# Substitutions in a minibinder against an EfeO-type cupredoxin-like protein

The target is an EfeO-type cupredoxin-like domain-containing protein.

Target sequence: MSRVRNAVLRGIAMASYVFAAPAFAGAYVVTIEQMRFNPPTLTVHRGDEVVWVNKDFVAHTASTDAQGFDSRSIAPDASWRFRVGTPGRYTYRCIFHPTMHGTLIVEPAP

Starting binder sequence: QNASPNSPRTRIYKKIFKALIKELRELLKGTGLEEDGDMREAAFKKAVAAGDEKKQERILKSMETFIEQLKAQ

Predicted structure:
């Protein structure tokens, strides 16, 4: 009787601690406008969300050269959301416009 | 507030667009990026039809920037 009751109370307390004060992941915006990524360099933490918003008038991509991320085509007025994972420095470009470069720096979770 | 599709400013922007699109297409010839010009022309014509002079100006600036980037390569 007491063992089962204690396990339930301990489980509830454990669940409460698991949910207590998780830090909100940050949300960041990179705008694509006038043939540029703005900001051109962005630092975020593992678990954050980054949204690329295409305010330009042609399709763009946010694509790393190696492993990382690839938005595929982002149409005018569209956006692409990505939750960052593995820490590292990711240089990326628009595949349609190789003149356009950006850098995403992912730090470990705080 | 949008302007008339034939406003004096839109007439100026059309002349600038005609020069910029010609130069851009020359720079993109043989690169595989020729669709870029078609997308910009469609966007500009739509902004003219809507009387959206601010969008016309933004399209021209985006084209100028791309031309500058291509020449700097």
């Amino acid at each position: 009787m007491s063992r089962v009751r204690n396990a339930v109370l301990r489980g509830i307390a454990m669940a409460s601690y698991v949910f207590a004060a998780p830090a909100f992941a940050g949300a960041y915006v990179v705008t694509i406008e006038q043939m540029r990524f703005n900001p051109p360099t962005l630092t975020v933490h593992r678990g954050d969300e980054v949204v690329w918003v295409n305010k330009d008038f042609v399709a763009h991509t946010a694509s790393t050269d190696a492993q990382g991320f690839d938005s595929r085509s982002i149409a005018p007025d569209a956006s692409w959301r990505f939750r960052v994972g593995t820490p590292g420095r990711y240089t990326y470009r628009c595949i349609f416009h190789p003149t356009m470069h950006g850098t995403l720096i992912v730090e470990p979770a705080p | 507030q949008n302007a008339s599709p034939n406003s004096p400013r839109t007439r100026i922007y059309k002349k600038i667009f005609k020069a910029l699109i010609k130069e851009l297409r020359e720079l993109l010839k043989g690169t595989g990026l020729e669709e870029d010009g078609d997308m910009r022309e469609a966007a500009f014509k739509k902004a003219v039809a809507a009387g959206d002079e601010k969008k016309q100006e933004r399209i021209l600036k985006s084209m100028e920037t791309f031309i500058e980037q291509l020449k700097a390569q």

Every structure and binding effect described here is a computational prediction, not a measurement.

## Ser62Ala

Q: Can I order Ser62Ala without expecting to lose binding?

A: No, predicted binding drops. In binder helix 3, Ser62 hydrogen-bonds to target Asp56 and rests against target Phe57. Alanine gives up both for a backbone hydrogen bond to target Gln34, which suggests that the hydroxyl matters. The starting design remains the template, the best design so far, on which each candidate is built and against which it is judged.

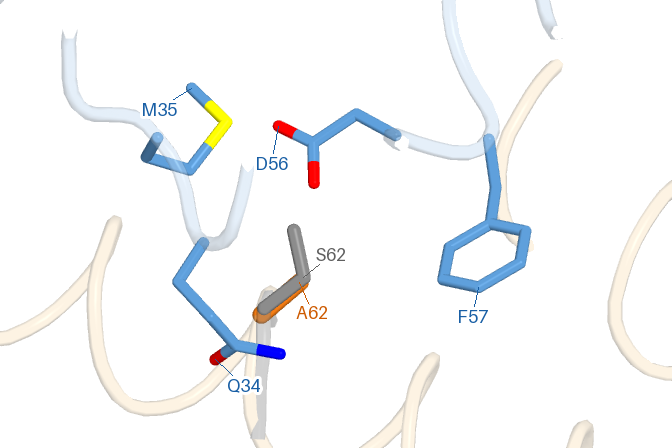
Ser62Ala with target Gln34, Met35, Asp56 and Phe57, showing the old side chain in gray, the new one in orange and target residues in blue. In every panel, a dashed line is a polar contact in that particular model; some don't hold up in repeat predictions, and the text doesn't count them.

## Leu33Phe

Q: In what direction, if any, would Leu33Phe move binding?

A: Neither way; predicted binding stays about level. Leu33, in a binder loop, only grazes target Phe96. Phenylalanine settles against target Phe96 and Pro98, but the added nonpolar contact brings no evident benefit, and leucine stays.

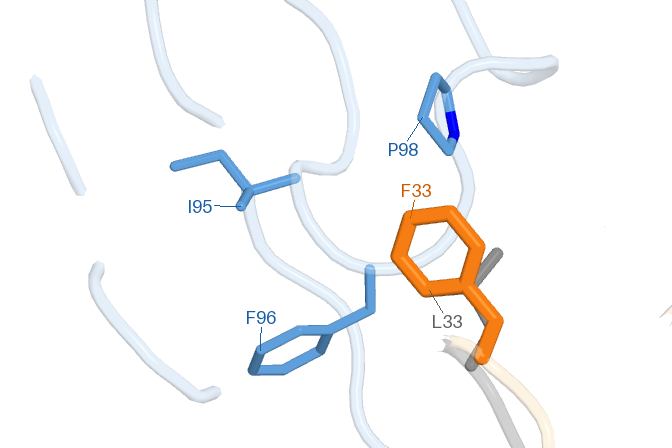
Leu33Phe beside target Ile95, Phe96 and Pro98.

## Arg58Ala

Q: Does Arg58Ala strengthen binding to the target?

A: No, computed binding stays about the same. From helix 3, binder Arg58 forms a salt bridge with target Glu33, hydrogen-bonds to the backbone of target Lys55 and touches target Phe57. Alanine keeps only the Phe57 contact, while binder Ser62 loses its own. The arginine's polar bonds appear dispensable, though the template keeps it.

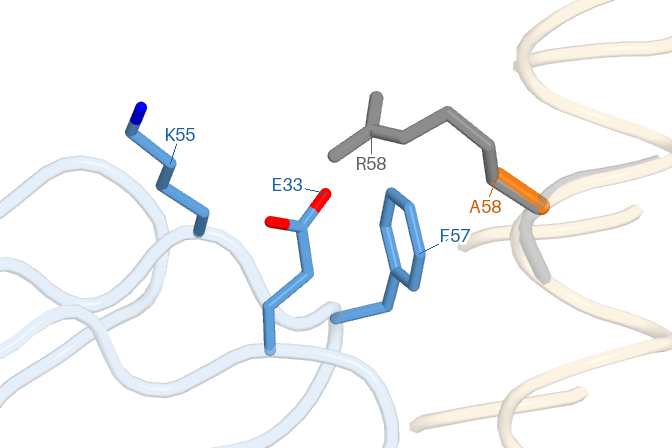
Arg58Ala with target Glu33, Lys55 and Phe57.

## Lys55Tyr

Q: Is the Lys55Tyr candidate a stronger binder?

A: No, it is predicted to be far weaker and is set aside. At this helix 3 position, both lysine and tyrosine lie against target Phe57, and binder Ser62 gains a backbone hydrogen bond to target Gln34. These contacts do not explain the loss.

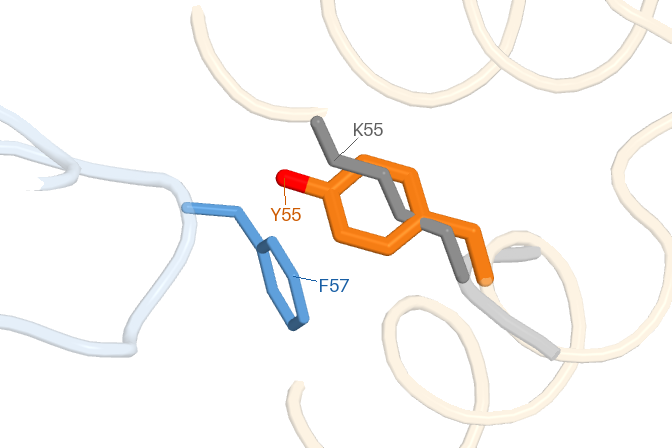
Lys55Tyr next to target Phe57.

## Met39Glu

Q: Is Met39Glu likely to strengthen binding?

A: Yes, predicted binding improves, and Glu39 enters the template. In binder helix 2, methionine and glutamate both lean on target Val58, so the contacts leave the gain unexplained. A charged side chain may simply suit a partly exposed position better.

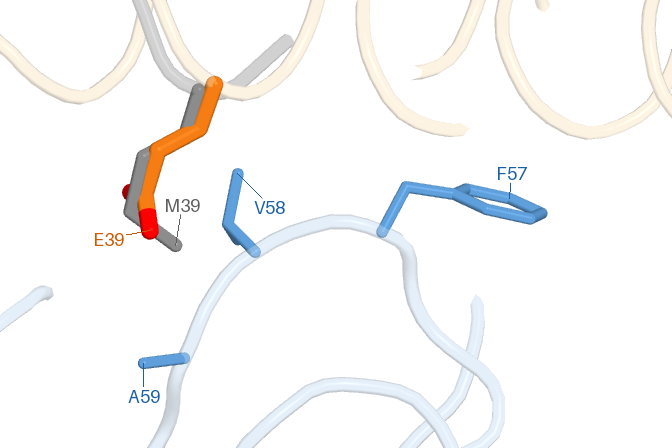
Met39Glu near target Phe57, Val58 and Ala59.

## Arg40Ala

Q: Can I order Arg40Ala without worrying about binding?

A: No, predicted binding falls sharply, so Arg40 stays. This helix 2 arginine lies against target Val58, whereas alanine meets target Phe57. Binder Lys55 and Arg58 both leave Phe57, and Arg58 loses its bond to the target backbone. New contacts, including a salt bridge from binder Lys55 to target Asp77, do not compensate. The long side chain may help seat this target loop.

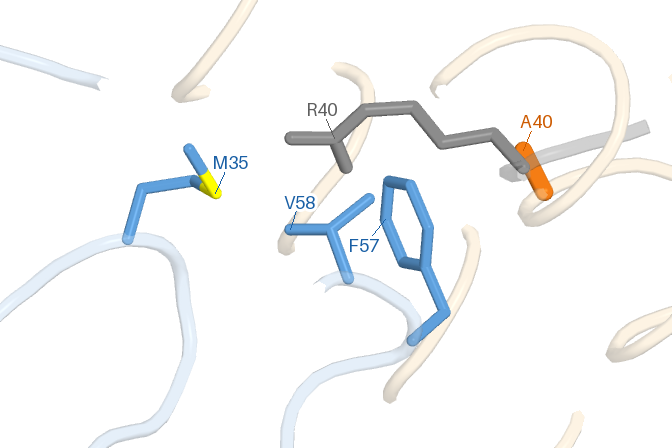
Arg40Ala with target Met35, Phe57 and Val58.

## Arg58Ile

Q: Which way, if any, would Arg58Ile move binding?

A: Downward, according to the prediction, and arginine is retained. Isoleucine trades the contacts with target Glu33, Lys55 and Phe57 for a backbone hydrogen bond to target Gln34. Binder Arg40 shifts from target Val58 to Phe57, and binder Ser62 loses its bond to target Asp56. Since alanine is tolerated here, the trouble probably comes from isoleucine's branched shape disturbing the fit.

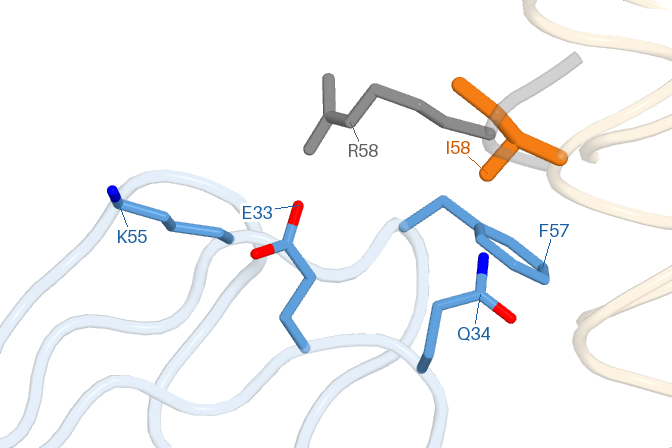
Arg58Ile among target Glu33, Gln34, Lys55 and Phe57.

## Ile59Trp

Q: Does Ile59Trp strengthen binding?

A: No, modelled binding gets far weaker, and the template is unchanged. Ile59 in binder helix 3 presses against target Phe57. The tryptophan candidate cannot be placed reliably on the target, so its contacts are unknown. Its large ring may not fit where isoleucine does.

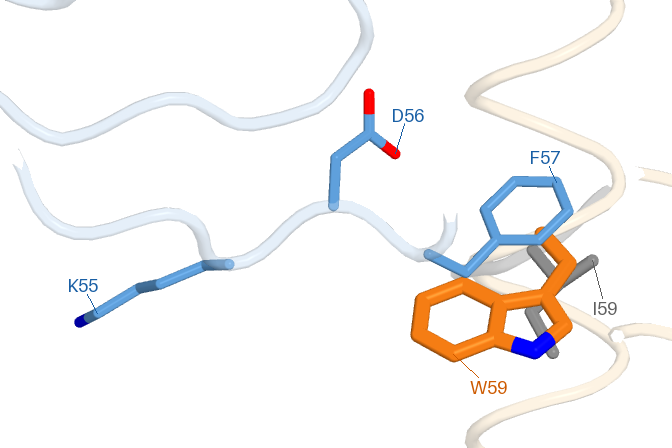
Ile59Trp with target Lys55, Asp56 and Phe57.

## Phe66Ile

Q: Does Phe66Ile make a stronger binder?

A: No, the candidate is predicted to be weaker and is dropped. Phe66 in binder helix 3 contacts target Met35 and His97, while isoleucine only brushes target Gln34 and Met35. Hydrogen bonds also vanish from binder Ser62 to target Asp56 and from binder Gln69 to target Met35 and Thr99. These indirect losses may matter more than the missing ring.

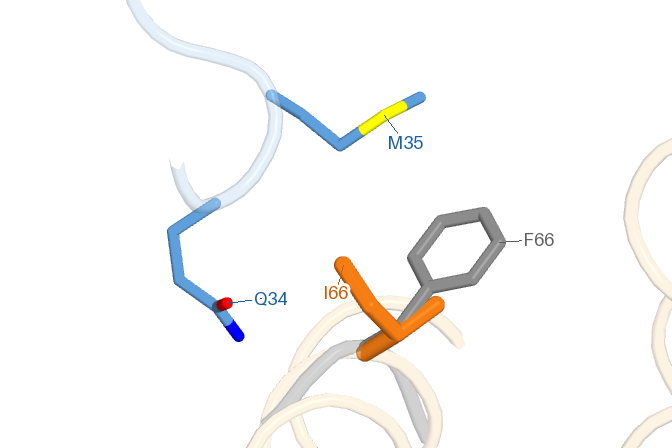
Phe66Ile near target Gln34 and Met35, with the old binder laid onto the new pose.

## Gln69Asn

Q: Is Gln69Asn likely to strengthen binding?

A: No, it is predicted to weaken it greatly, so glutamine stays. From helix 3, binder Gln69 hydrogen-bonds to target Thr99 and to the backbone of target Met35. Asparagine still touches Thr99 but makes neither bond, and binder Thr65 loses contact with target Gln34. The same amide on a shorter side chain probably cannot reach its partners.

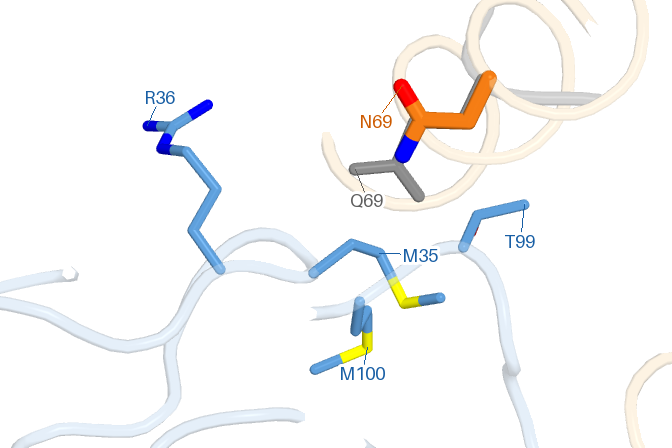
Gln69Asn with target Met35, Arg36, Thr99 and Met100.

## Gln69Leu

Q: Can I order Gln69Leu and expect to keep binding?

A: No, computed binding drops steeply, and the candidate is discarded. Leucine rests against target Thr99, but its side chain cannot hydrogen-bond there or to target Met35. Binder Thr65 again parts from target Gln34. Nonpolar contact alone seems insufficient at position 69.

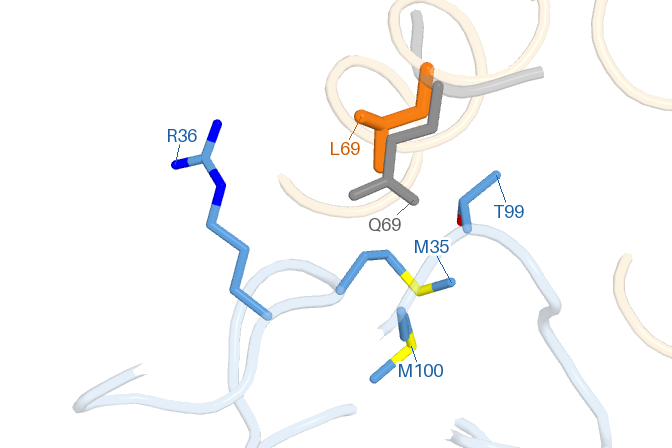
Gln69Leu beside target Met35, Arg36, Thr99 and Met100.

## Lys55Trp

Q: In what direction, if any, would Lys55Trp move binding?

A: Far downward in the prediction, so lysine remains. Tryptophan keeps the contact with target Phe57, while target Gln34 gains a backbone hydrogen bond with binder Arg58 and loses contact with binder Thr65. Together with tyrosine, this suggests that aromatic bulk is unwelcome here, though the contacts do not show why.

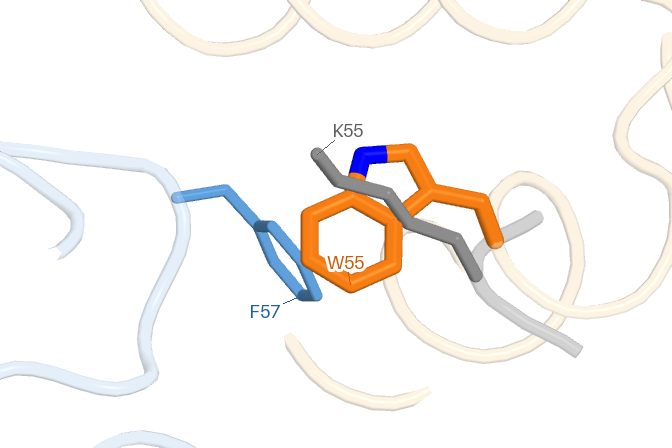
Lys55Trp next to target Phe57.

## Lys55Arg

Q: Does Lys55Arg strengthen binding to the target?

A: No, predicted binding stays about the same, and the template keeps lysine. Arginine preserves the contact with target Phe57 and adds a salt bridge to target Asp77, with no clear gain. A flexible, positively charged side chain appears to suit this position better than an aromatic one.

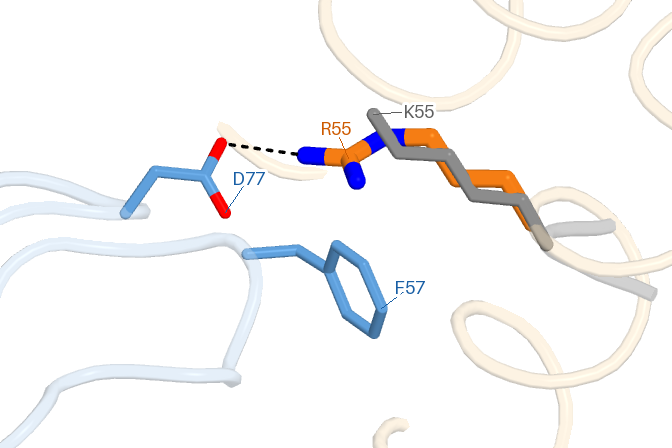
Lys55Arg with target Phe57 and Asp77.

## Asp36Asn and Ala43Tyr

Q: Is the candidate with Asp36Asn and Ala43Tyr a stronger binder?

A: No, it is predicted to be far weaker, and neither substitution is kept. In binder helix 2, Asp36 hydrogen-bonds to target His97 and Ala43 skims target Phe57. No dependable arrangement of the new complex emerges. The lost charge, the added bulk or both could be responsible.

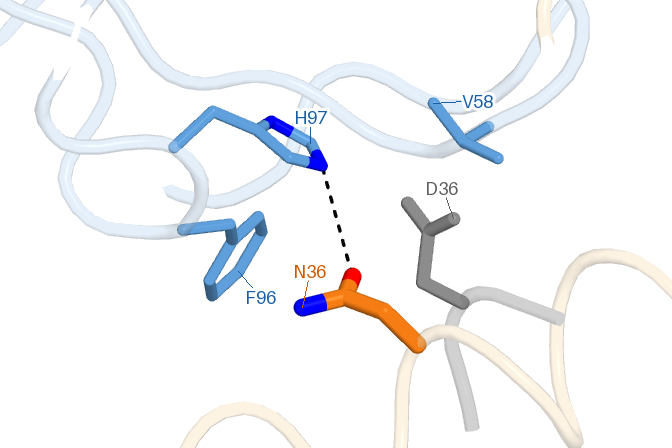
Asp36Asn near target Val58, Phe96 and His97.

## Ile59Arg

Q: Is Ile59Arg likely to strengthen binding?

A: No, a large loss is predicted, so isoleucine stays. Arginine still meets target Phe57, but binder Lys55 leaves that ring, binder Arg40 leaves target Val58, and binder Arg58 loses its bond to the target backbone. New contacts from binder Leu33 and Ala43 do not make up for this. With tryptophan also faring badly, position 59 seems to need a compact, nonpolar residue.

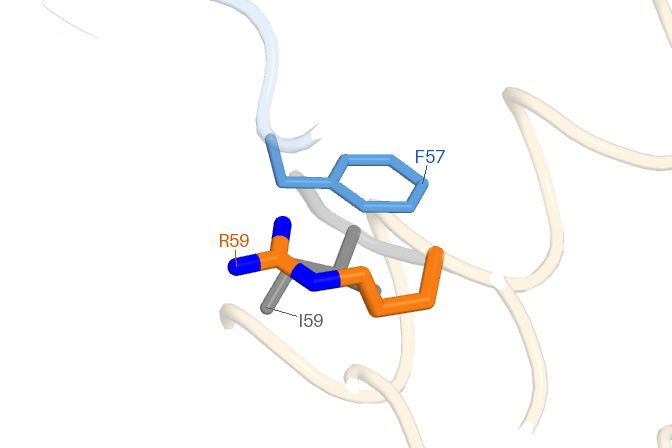
Ile59Arg beside target Phe57.

## Leu33Asp

Q: Can I order Leu33Asp without worrying about losing binding?

A: Yes, binding is expected to hold about steady. Leucine has only glancing contact with target Phe96, as aspartate does with target Phe96 and His97. This loop position accepts both aromatic and acidic replacements, so it probably contributes little. The template retains leucine.

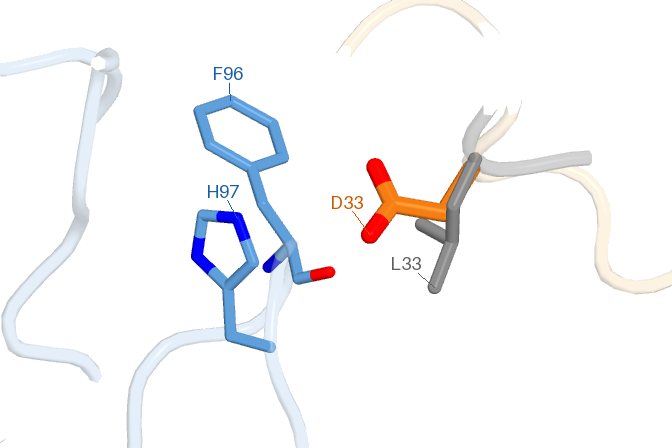
Leu33Asp with target Phe96 and His97.

## Gln69Tyr

Q: Which way, if any, would Gln69Tyr move binding?

A: Sharply downward, as modelled, and glutamine remains. Tyrosine hydrogen-bonds to target Thr99 but not to the backbone of target Met35. Binder Phe66 also loses target His97, and binder Gln73 loses Thr99. Asparagine, leucine and tyrosine all lack the Met35 bond, which points to it as a key part of glutamine's role.

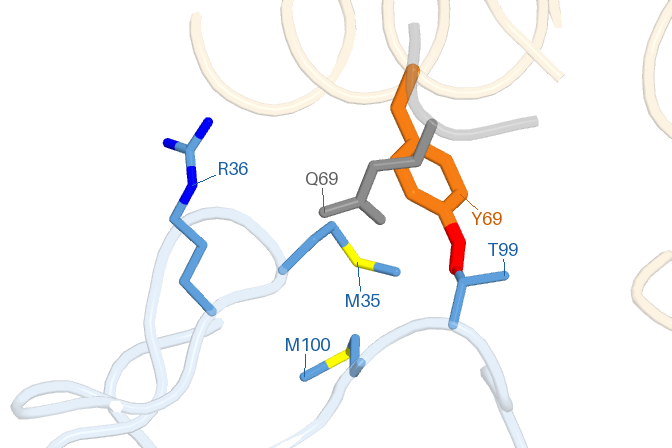
Gln69Tyr among target Met35, Arg36, Thr99 and Met100.

## Asp36Glu and Thr65Ser

Q: Do Asp36Glu and Thr65Ser together strengthen binding?

A: Yes, predicted binding strengthens, and both join the template. The longer binder Glu36 keeps the hydrogen bond to target His97 and now nestles against His97 and Val58, while binder Glu39 leaves Val58. In helix 3, binder Thr65 touches target Gln34 and Met35; serine stays against Gln34 and hydrogen-bonds to its backbone and to target Arg36. Greater reach and a better-placed hydroxyl are both plausible causes, but their effects cannot be separated.

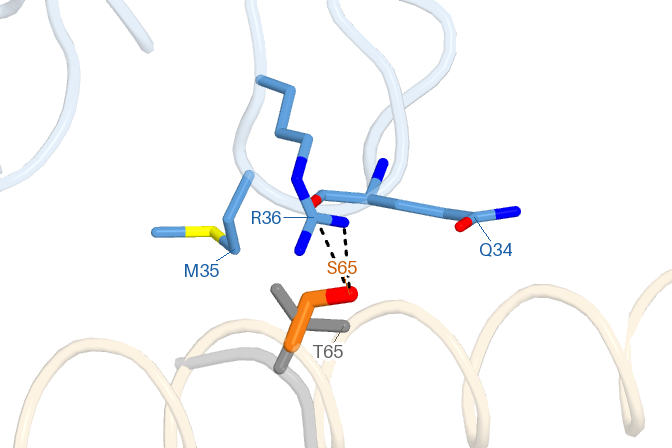
Thr65Ser with target Gln34, Met35 and Arg36.

## Phe66Gln

Q: Is the Phe66Gln candidate a stronger binder?

A: Yes, it is predicted to be stronger and becomes the template. Glutamine keeps the contact with target Met35 but gives up target His97. Binder Leu33 closes onto target Phe96, and binder Gln69 sits less snugly against target Thr99 while keeping its hydrogen bonds. The contacts do not clearly explain the gain. A flexible side chain may preserve bonds that branched isoleucine disrupts, although the two are tested on different templates.

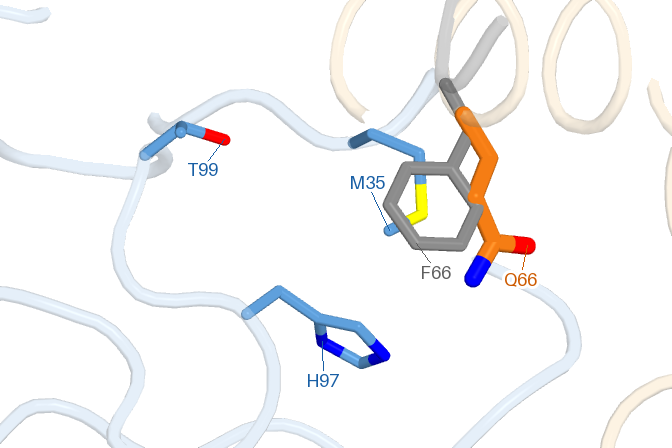
Phe66Gln near target Met35, His97 and Thr99.

## The resulting design

The best design overall carries Asp36Glu, Met39Glu, Thr65Ser and Phe66Gln. It is predicted to bind far better than the starting design, and its interface is modelled with confidence.

Final binder sequence: QNASPNSPRTRIYKKIFKALIKELRELLKGTGLEEEGDEREAAFKKAVAAGDEKKQERILKSMESQIEQLKAQ

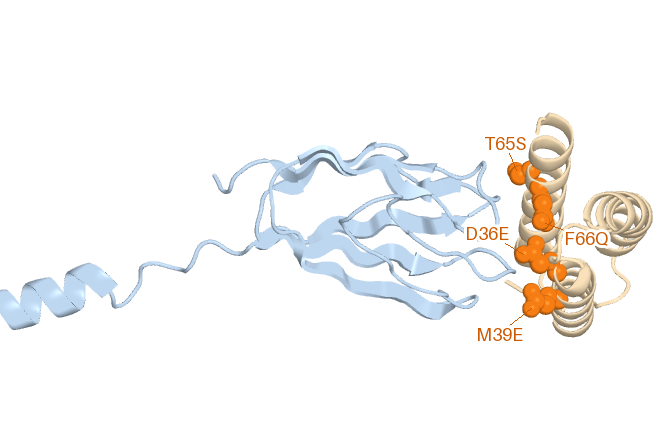
The whole final complex, with the target in pale blue, the binder in pale orange and the side chains that differ from the start as orange spheres.

## What this target wants from a binder

Around target Asp56, Phe57 and Val58, the predictions favor a binder with compact, nonpolar Ile59, long Arg40, the hydroxyl of Ser62, and lysine or arginine at position 55. Toward target Met35 and Thr99, they strongly favor binder Gln69, whose amide reaches both.

They also favor binder Gln66 against target Met35, glutamate over methionine at binder position 39, and the combination of Glu36 facing target His97 with Ser65 facing target Gln34. Binder position 33 is permissive, and position 58 tolerates alanine.

On the binder, the predictions argue against aromatic residues at 55, bulk or positive charge at 59, alanine at 40 or 62, isoleucine at 58 or 66, Asn36 paired with Tyr43, and replacing Gln69. Added contacts alone do not reliably improve predicted binding, especially when neighboring residues lose theirs.